# Fitting a nanobody to a SinR-like protein

How does a binder cover a surface where oily and charged side chains sit side by side? This site on a SinR-like protein from Pseudomonadota mixes leucine and tryptophan with aspartate, glutamate and arginine. Burying nonpolar groups is generally favorable, but polar groups that lose their water need new partners.

Target sequence: MATTANYFMVFIKRNTSATLEDVKEKMNQALDWYRVQETLWIVYSTSDAEKLYARLSPLVKDEGSLFICKLDVNARQGWMGKDFWSWLRREDPKSQDKQ

Starting nanobody: QVQLQESGGGLVQAGGSLRLSCKASGILLSLYITTWYRQAPGKERELVALIAPGGATYTVDSVKGRFTISRDNVQNTVYLEMNNLKPEDTAVYYCNARPAGQTDGYWGQGTQVTVSS

Structure prediction before any mutation:
Amino acid sequence: MATTANYFMVFIKRNTSATLEDVKEKMNQALDWYRVQETLWIVYSTSDAEKLYARLSPLVKDEGSLFICKLDVNARQGWMGKDFWSWLRREDPKSQDKQ
Amino acid sequence: QVQLQESGGGLVQAGGSLRLSCKASGILLSLYITTWYRQAPGKERELVALIAPGGATYTVDSVKGRFTISRDNVQNTVYLEMNNLKPEDTAVYYCNARPAGQTDGYWGQGTQVTVSS
Repeated sequence: MATTANYFMVFIKRNTSATLEDVKEKMNQALDWYRVQETLWIVYSTSDAEKLYARLSPLVKDEGSLFICKLDVNARQGWMGKDFWSWLRREDPKSQDKQ
Repeated sequence: QVQLQESGGGLVQAGGSLRLSCKASGILLSLYITTWYRQAPGKERELVALIAPGGATYTVDSVKGRFTISRDNVQNTVYLEMNNLKPEDTAVYYCNARPAGQTDGYWGQGTQVTVSS
């Protein structure tokens, strides 16, 4: 049983038959997620990439695409909206540890 | 109107146990990430544990093995079971409920936990 939570980048182009709600239902099995744009999500999860892939692959295997990569969010830089940064910092275990 | 009400805090001896409750009205906690935070005097608020809509849980290392978060969907209540309490666990404990993918959420008023040596 995994006790470590990690951030993953998830690129998902779903089958035309799959809805956004189908994707959200799967994403809600993780700890949290943030939809950066139409196909790009960041997922906070205790699952590894293999388990995340198994969870999401039914939504893409006919005609879609799915790529999952673990993120080192502490090695970060960017120009993003305020909501993205607020979301990312609240869920970062290392930010919580600096108390 | 949405309300979160924490309860179950109090004074307890080191090594003791408490169960905190966060009862919600106006929302279903099964659709929210519910998080327990705590804030000790003079310190920044810190995350303690969370439970996701799908039931996945996360607990920070400092309380792992001692604290357990759970949810009762019938009672619309999230619990924090705290065992083997230490003086360093002394804080006001807050419940927060937030939809996944968002930064806005609802807060309770907090419940005091005091652990004496």

Every structure and binding outcome here is a computed prediction, and none is measured in an experiment. Residues are numbered sequentially along each chain, without an antibody numbering scheme. Each design makes several replacements in the running best, initially the starting nanobody, whose three binding loops are CDR1, CDR2 and CDR3.

## The loops around the target's Asp32 and Trp33

Is predicted binding better after G54A and R98F, or not?

Result: It is predicted to be far worse. In the starting binder, Arg98 of CDR3 forms salt bridges with the target's Asp32 and Glu91, despite lying near the target's positively charged Arg90. Phenylalanine still rests against that arginine but cannot pair with either acid. In CDR2, Gly54 has a backbone hydrogen bond to the target's Asn28, whereas Ala54 leans on the target's Gln29 instead. Either polar loss could be costly.

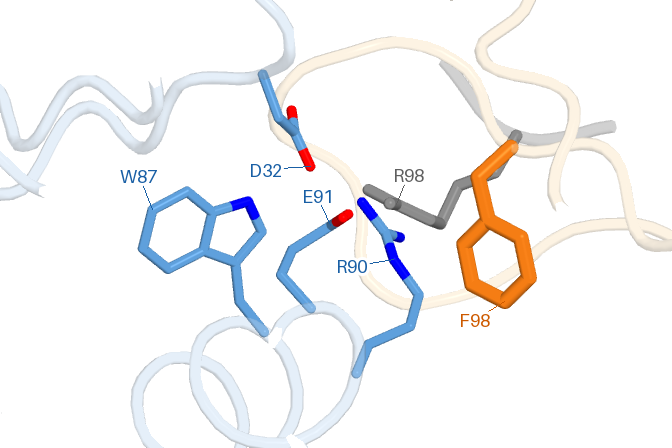
R98F is shown with the old side chain in gray, the new one in orange, and the target's Asp32, Trp87, Arg90 and Glu91 in blue. The close-ups each come from a single predicted structure, whose polar contacts are dashed; the discussion ignores those that don't recur across predictions.

What is the verdict on N96L with A100R?

Result: Strongly detrimental to predicted binding. Binder position 96 makes no lasting contact before or after. The binder's small Ala100 sits against the target's Trp33, while arginine also reaches the backbone of target residues Asn28, Ala30 and Leu31 and forms hydrogen bonds there. However, the binder shifts, losing its Gly54 hydrogen bond and its Arg98 bridge to the target's Glu91. New bonds can come at the expense of existing ones.

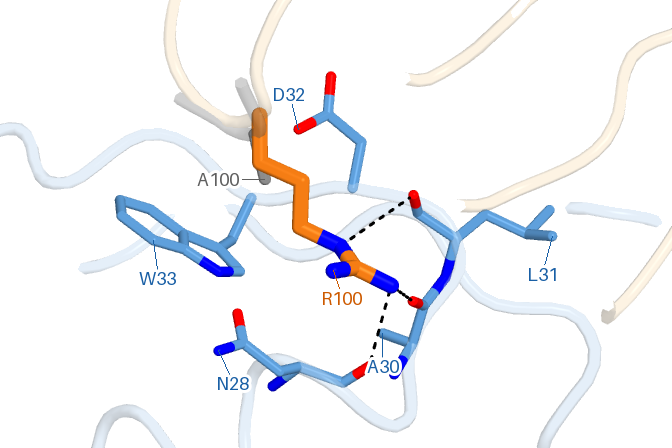
A100R is shown with the target's Asn28, Ala30, Leu31, Asp32 and Trp33.

Is the combination of P53Y, N96F, A100F and T103S an upgrade?

Result: No, a predicted downgrade. The binder's Tyr53 meets the target's Asn28 as proline does, and its Phe96 finds no steady partner. Its Phe100 spreads beyond the target's Trp33 onto Asn28, Leu31 and Asp32. Its Ser103, lacking threonine's methyl group, keeps the target's Ser86 but loses Trp87. The binder's framework even gains contacts, from Tyr37 to the target's Glu91 and from Glu44 to the target's Pro93, so touching more of the target does not guarantee a better prediction.

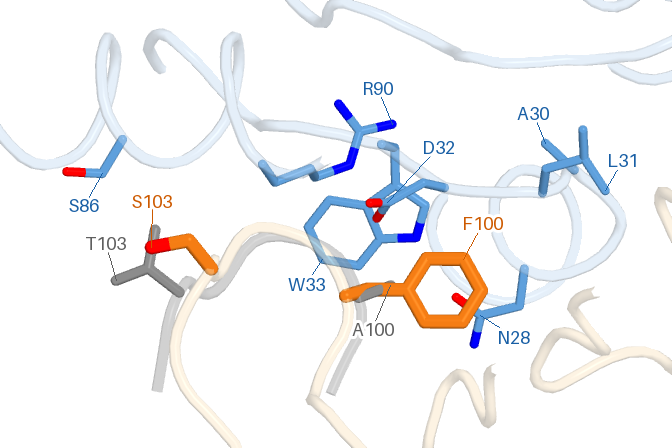
A100F and T103S are shown with target residues including Asn28, Asp32, Trp33 and Ser86.

Which bin takes A52V with R98F: stronger binder, weaker binder, or no change?

Result: A much weaker binder, as computed. The binder's Ala52 normally lies against the target's Leu31, but this variant cannot be placed reliably, so its contacts are unknown. Both designs containing R98F fare badly, which suggests that the arginine matters, though neither isolates it.

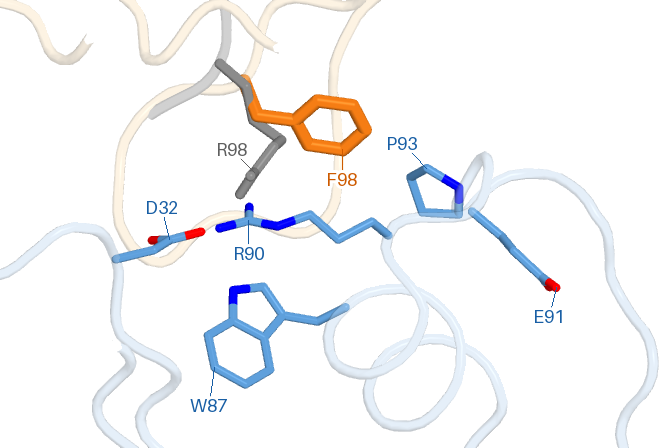
R98F is shown with the target's Asp32, Trp87, Arg90, Glu91 and Pro93.

Is the variant with Y32R and A100P better, worse, or the same as the running best?

Result: Better in predicted binding, and both replacements carry forward. Binder position 32 has no stable contact as either residue. Like alanine, the binder's Pro100 rests on the target's Trp33, and its framework Tyr37 gains a hydrogen bond to the target's Glu91. Proline may steady CDR3 while adding little bulk, but the contacts do not reveal which replacement helps.

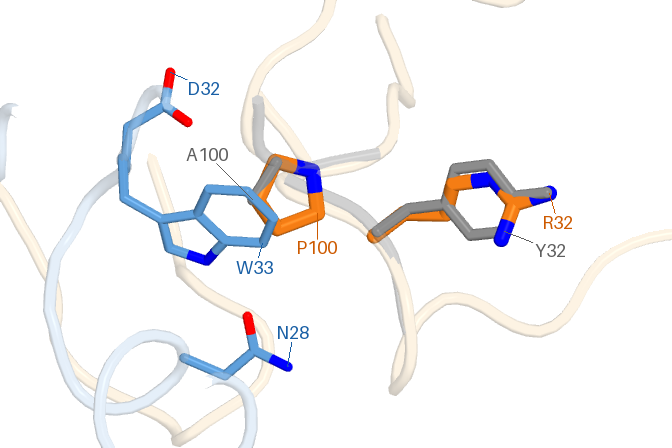
A100P and Y32R are shown with the target's Asn28, Asp32 and Trp33.

## The target's strand backbone and the helix at Ser86

Is predicted binding better after Y58R and G101I, or not?

Result: Not better. It is predicted to be far worse, with no dependable arrangement of the complex. In the running best, the binder's Tyr58 covers the target's Ala5 and Leu31, a nonpolar patch unlikely to welcome a charge. The binder's Gly101 uses its backbone to hydrogen-bond with the target's Asp32 and with the backbone of the target's Trp33. A branched side chain could obstruct such a close approach.

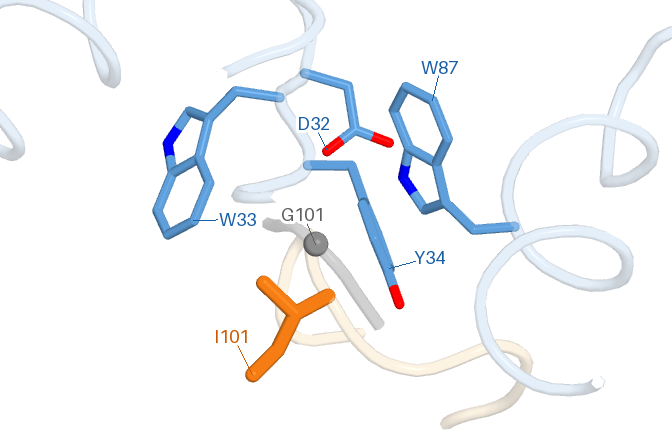
G101I is laid onto the earlier design's pose, with the target's Asp32, Trp33, Tyr34 and Trp87.

What is the verdict on I33T with T103Y?

Result: Highly detrimental in the prediction. The binder's Ile33 presses against the target's Asp32, whereas threonine hydrogen-bonds to the target's Leu31 backbone. The binder's Tyr103 keeps the target's Ser86 and bonds to its Asp83, but leaves its Trp87. The target's Glu91 also loses its bonds to the binder's Tyr37 and Arg98. The new hydrogen bonds apparently do not repay these losses.

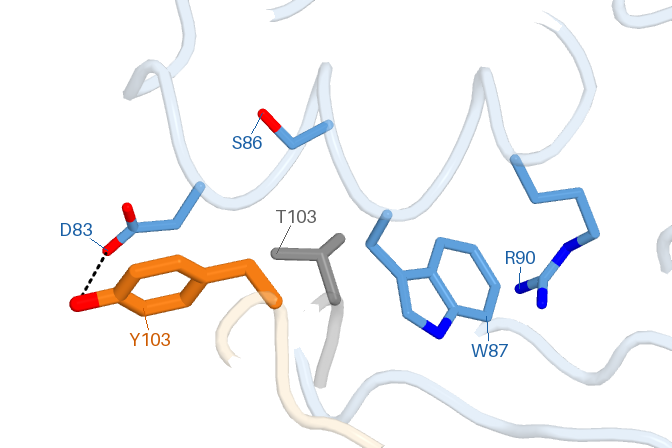
T103Y is shown with the target's Asp83, Ser86, Trp87 and Arg90.

## The surfaces around the target's Leu31 and Trp87

Do T57R, Y58F, P100S and T103P make an upgrade?

Result: No, a computed downgrade. Binder position 57 remains at the fringe of the target's Leu31. The binder's Phe58, Ser100 and Pro103 all keep the partners of the residues they replace, so the contacts offer little explanation. Removing one proline from CDR3 and adding another might alter the loop's preferred shape.

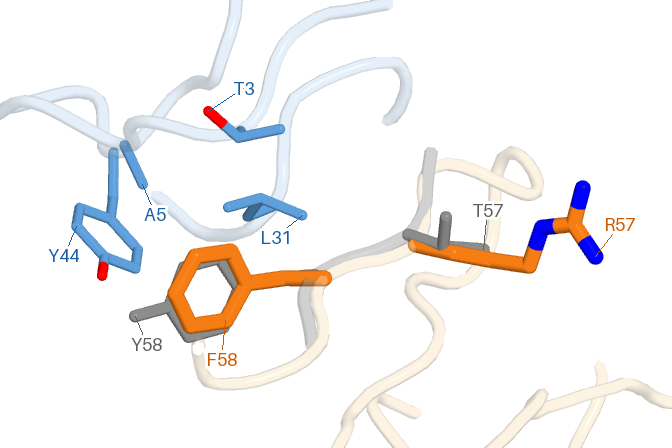
Y58F and T57R are shown with the target's Thr3, Ala5, Leu31 and Tyr44.

Where would you sort L50I with T57S: stronger binder, weaker binder, or no change?

Result: A weaker binder, by prediction. The binder's Leu50 lies against the target's Leu31, but isoleucine, which branches closer to the backbone, here only grazes that residue and the target's Tyr44. Binder position 57 stays marginal. The binder's Tyr58 gains contact with the target's Thr4, while its Tyr37 loses the hydrogen bond to the target's Glu91. Looser packing and the missing bond are plausible causes.

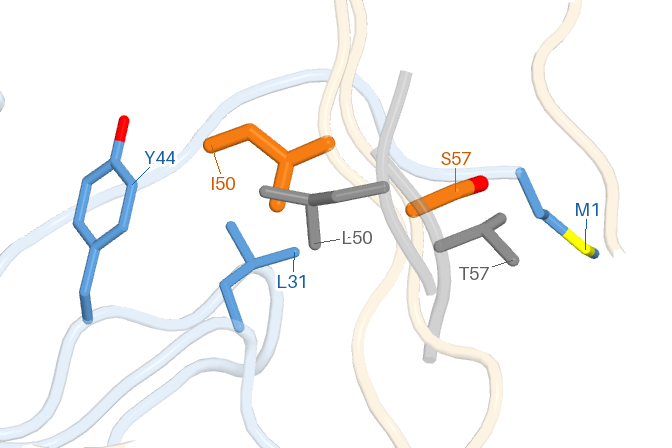
L50I and T57S are shown with the target's Met1, Leu31 and Tyr44.

Is the variant with P53I and T103V better, worse, or the same as the running best?

Result: Better, as modelled, so this becomes the running best. The binder's Ile53 takes over proline's contact with the target's Asn28, and its Val103 retains the target's Ser86 and Trp87. Valine has threonine's shape with a methyl in place of the hydroxyl, which may suit a tryptophan neighbor, though either replacement could be responsible. The binder's Arg98 loses its bridge to the target's Glu91, so that particular pairing appears dispensable.

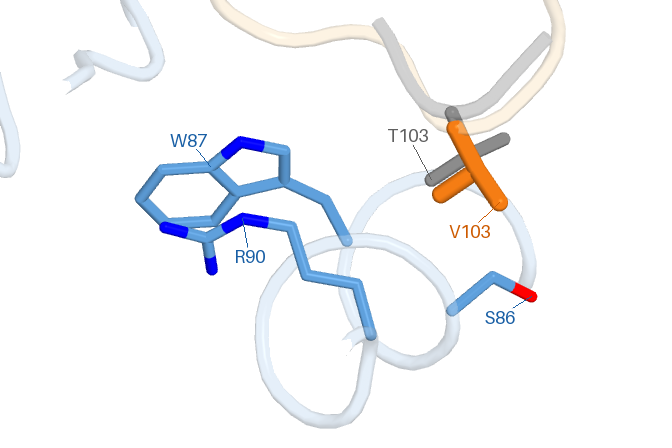
T103V is shown with the target's Ser86, Trp87 and Arg90.

## The target's strand from Leu31 to Trp33

Is predicted binding better after I33V and Y58N, or not?

Result: Not better. The prediction is worse. One carbon smaller than isoleucine, the binder's Val33 merely brushes the target's Asp32 and Leu31. Its Asn58 keeps the target's Leu31 but gives up Ala5. The binder's Val103 picks up the target's Asp83, while its Tyr37 and Leu47 stop packing against the target's Glu91. Both smaller side chains seem to cover the site less fully.

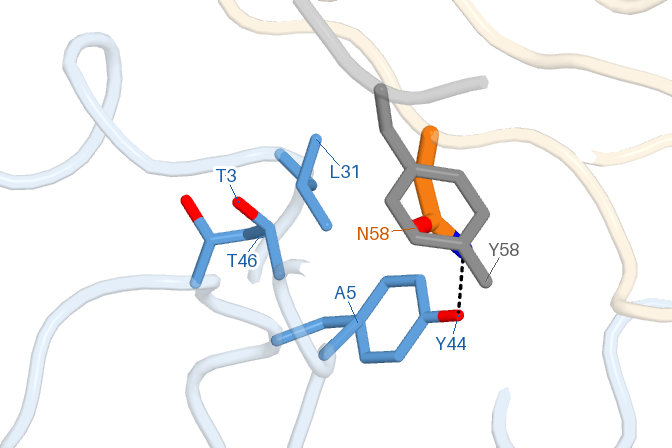
Y58N is shown with the target's Thr3, Ala5, Leu31, Tyr44 and Thr46.

What is the verdict on I33H with G101I?

Result: Severely detrimental to expected binding, and the complex is too uncertain to read contacts from. Histidine puts a polar ring where the binder's Ile33 meets the target's Asp32, and isoleucine again replaces the glycine bonded to the target's strand. The two G101I designs fail alike with different companions, which casts suspicion on the shared replacement.

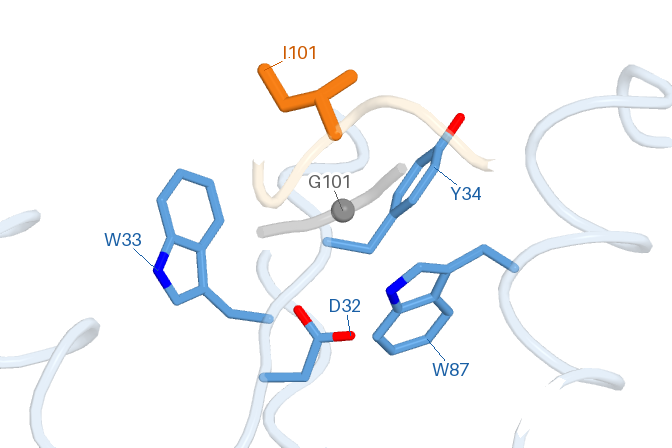
G101I is shown with the target's Asp32, Trp33, Tyr34 and Trp87.

Is the set L50I, Y58L, P99L and Q102R an upgrade?

Result: Yes, a predicted upgrade, and all four replacements are kept. The binder's Leu58 holds tyrosine's contacts with the target's Ala5 and Leu31 and adds the target's Tyr44. Its Ile50 now sits properly against the target's Leu31. Binder position 99 still lacks a steady partner, and position 102 still only skims the target's Trp87. Since L50I also appears in a losing design, its fit may depend on its neighbors, perhaps on leucine at binder position 58.

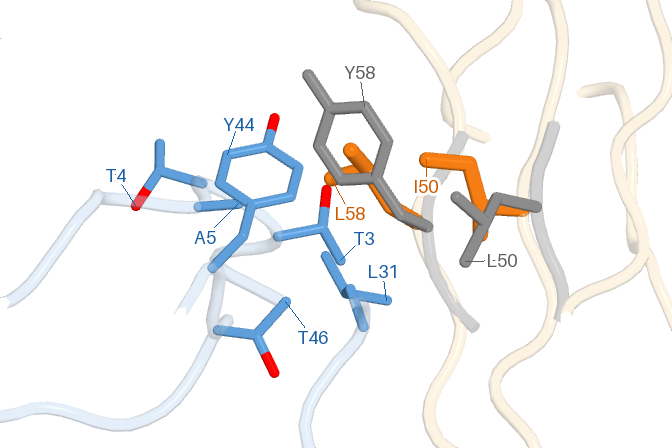
Y58L and L50I are shown with target residues including Ala5, Leu31 and Tyr44.

Which bin takes I50G, G54V, L58T and G101R: stronger binder, weaker binder, or no change?

Result: A far weaker binder in the prediction, with no trustworthy placement on the target. The replacements at binder positions 50 and 58 strip away nonpolar bulk that covers the target's Leu31. The other two add side chains to glycines that meet the target backbone to backbone. Any of these could contribute.

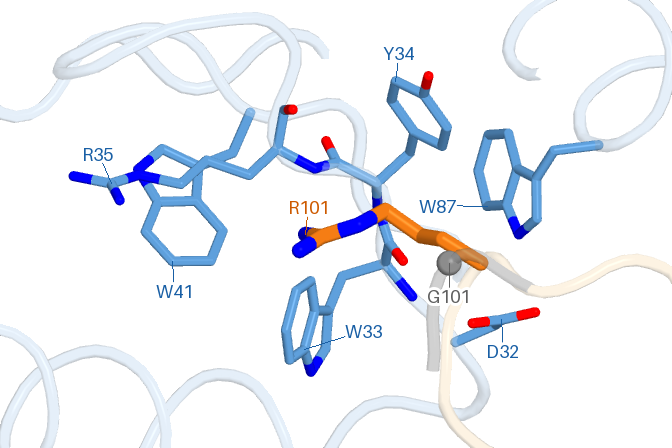
G101R is laid onto the earlier design's pose, with target residues including Asp32, Trp33, Tyr34 and Arg35.

Is the variant with R98N and P100H better, worse, or the same as the running best?

Result: Much worse for computed binding. Short, neutral Asn98 in the binder loses the salt bridge to the target's Asp32 and finds no lasting substitute. Where proline simply rests on the target's Trp33, the binder's His100 hydrogen-bonds to target residues Asn28, Asp32 and Trp33. Yet the binder moves, and its Tyr37 and Leu47 leave the target's Glu91. As with A100R, extra bonds from this position accompany a displaced interface.

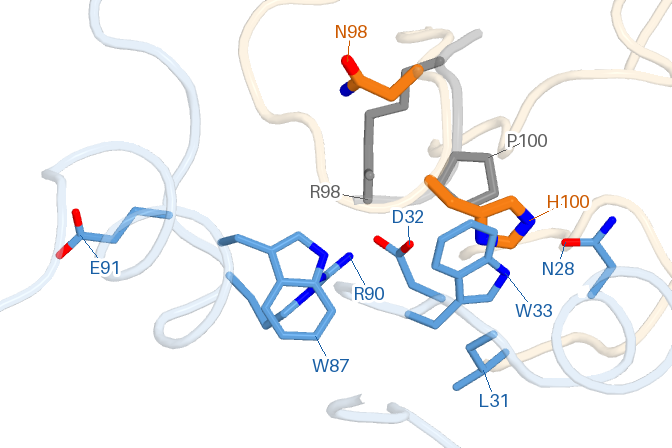
P100H and R98N are shown with target residues including Asn28, Asp32, Trp33 and Glu91.

Is predicted binding better after I50A, L58I, R98K and P100L, or not?

Result: It is predicted to be far worse. The binder's Ala50 no longer reaches the target's Leu31, and its Ile58 loses the target's Ala5. Its Leu100 spreads from the target's Trp33 onto Asn28, Leu31 and Asp32. As the binder repositions, its Ile33 trades the target's Asp32 for Leu31, and its Tyr37 leaves the target's Glu91. It gains a salt bridge from Arg45 to the target's Asp92 and a contact from Val103 to the target's Asp83. The binder's Lys98 preserves the bridge to the target's Asp32, so that charge pair alone is evidently not enough.

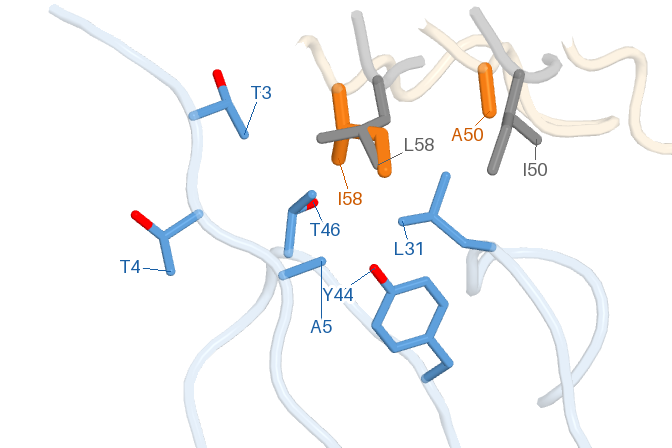
L58I and I50A are shown with target residues including Ala5, Leu31 and Tyr44.

## The whole interface

The overall best design carries Y32R, L50I, P53I, Y58L, P99L, A100P, Q102R and T103V. Its predicted binding is far better than the starting nanobody's, and its interface is modelled with confidence.

Final sequence: QVQLQESGGGLVQAGGSLRLSCKASGILLSLRITTWYRQAPGKERELVAIIAIGGATLTVDSVKGRFTISRDNVQNTVYLEMNNLKPEDTAVYYCNARLPGRVDGYWGQGTQVTVSS

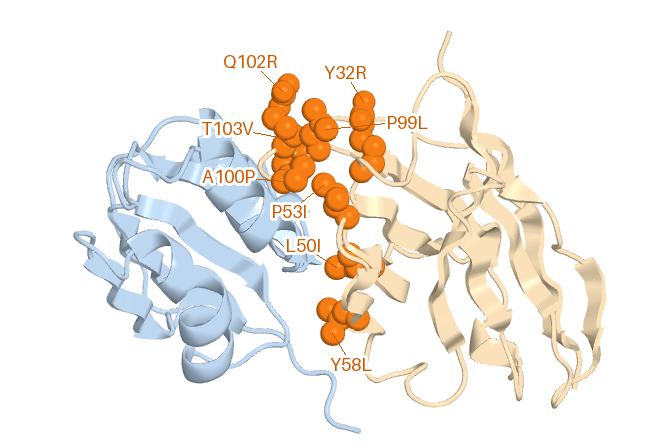
The final complex is shown with the target in pale blue, the binder in pale orange, and side chains that differ from the start as orange spheres.

What does this target want? Because replacements always come in groups, preferences at single positions are inferences. The predictions favor nonpolar cover for the target's Leu31, supplied by the binder's Ile50, Ala52 and Leu58. They also favor aliphatic side chains elsewhere in the binder: Ile33 against the target's Asp32, Ile53 against the target's Asn28, and Val103 against the target's Ser86 and Trp87. Compact proline at binder position 100 appears to suit the target's Trp33.

For polar contacts, the predictions favor glycine at binder positions 54 and 101, bonding to the target's backbone at Asn28 and Trp33, and arginine at binder position 98, paired with the target's Asp32. In the binder's framework, Tyr37 and Leu47 meet the target's Glu91, and Lys64 bonds to the target's Thr3 backbone, though no design tests alternatives there.

The predictions argue against giving those glycines side chains, replacing the binder's Ile33 or Arg98, shrinking its position 50, or putting a small polar or charged residue at its position 58. They also disfavor bulky residues at binder positions 100 and 103, even when these add contacts or hydrogen bonds.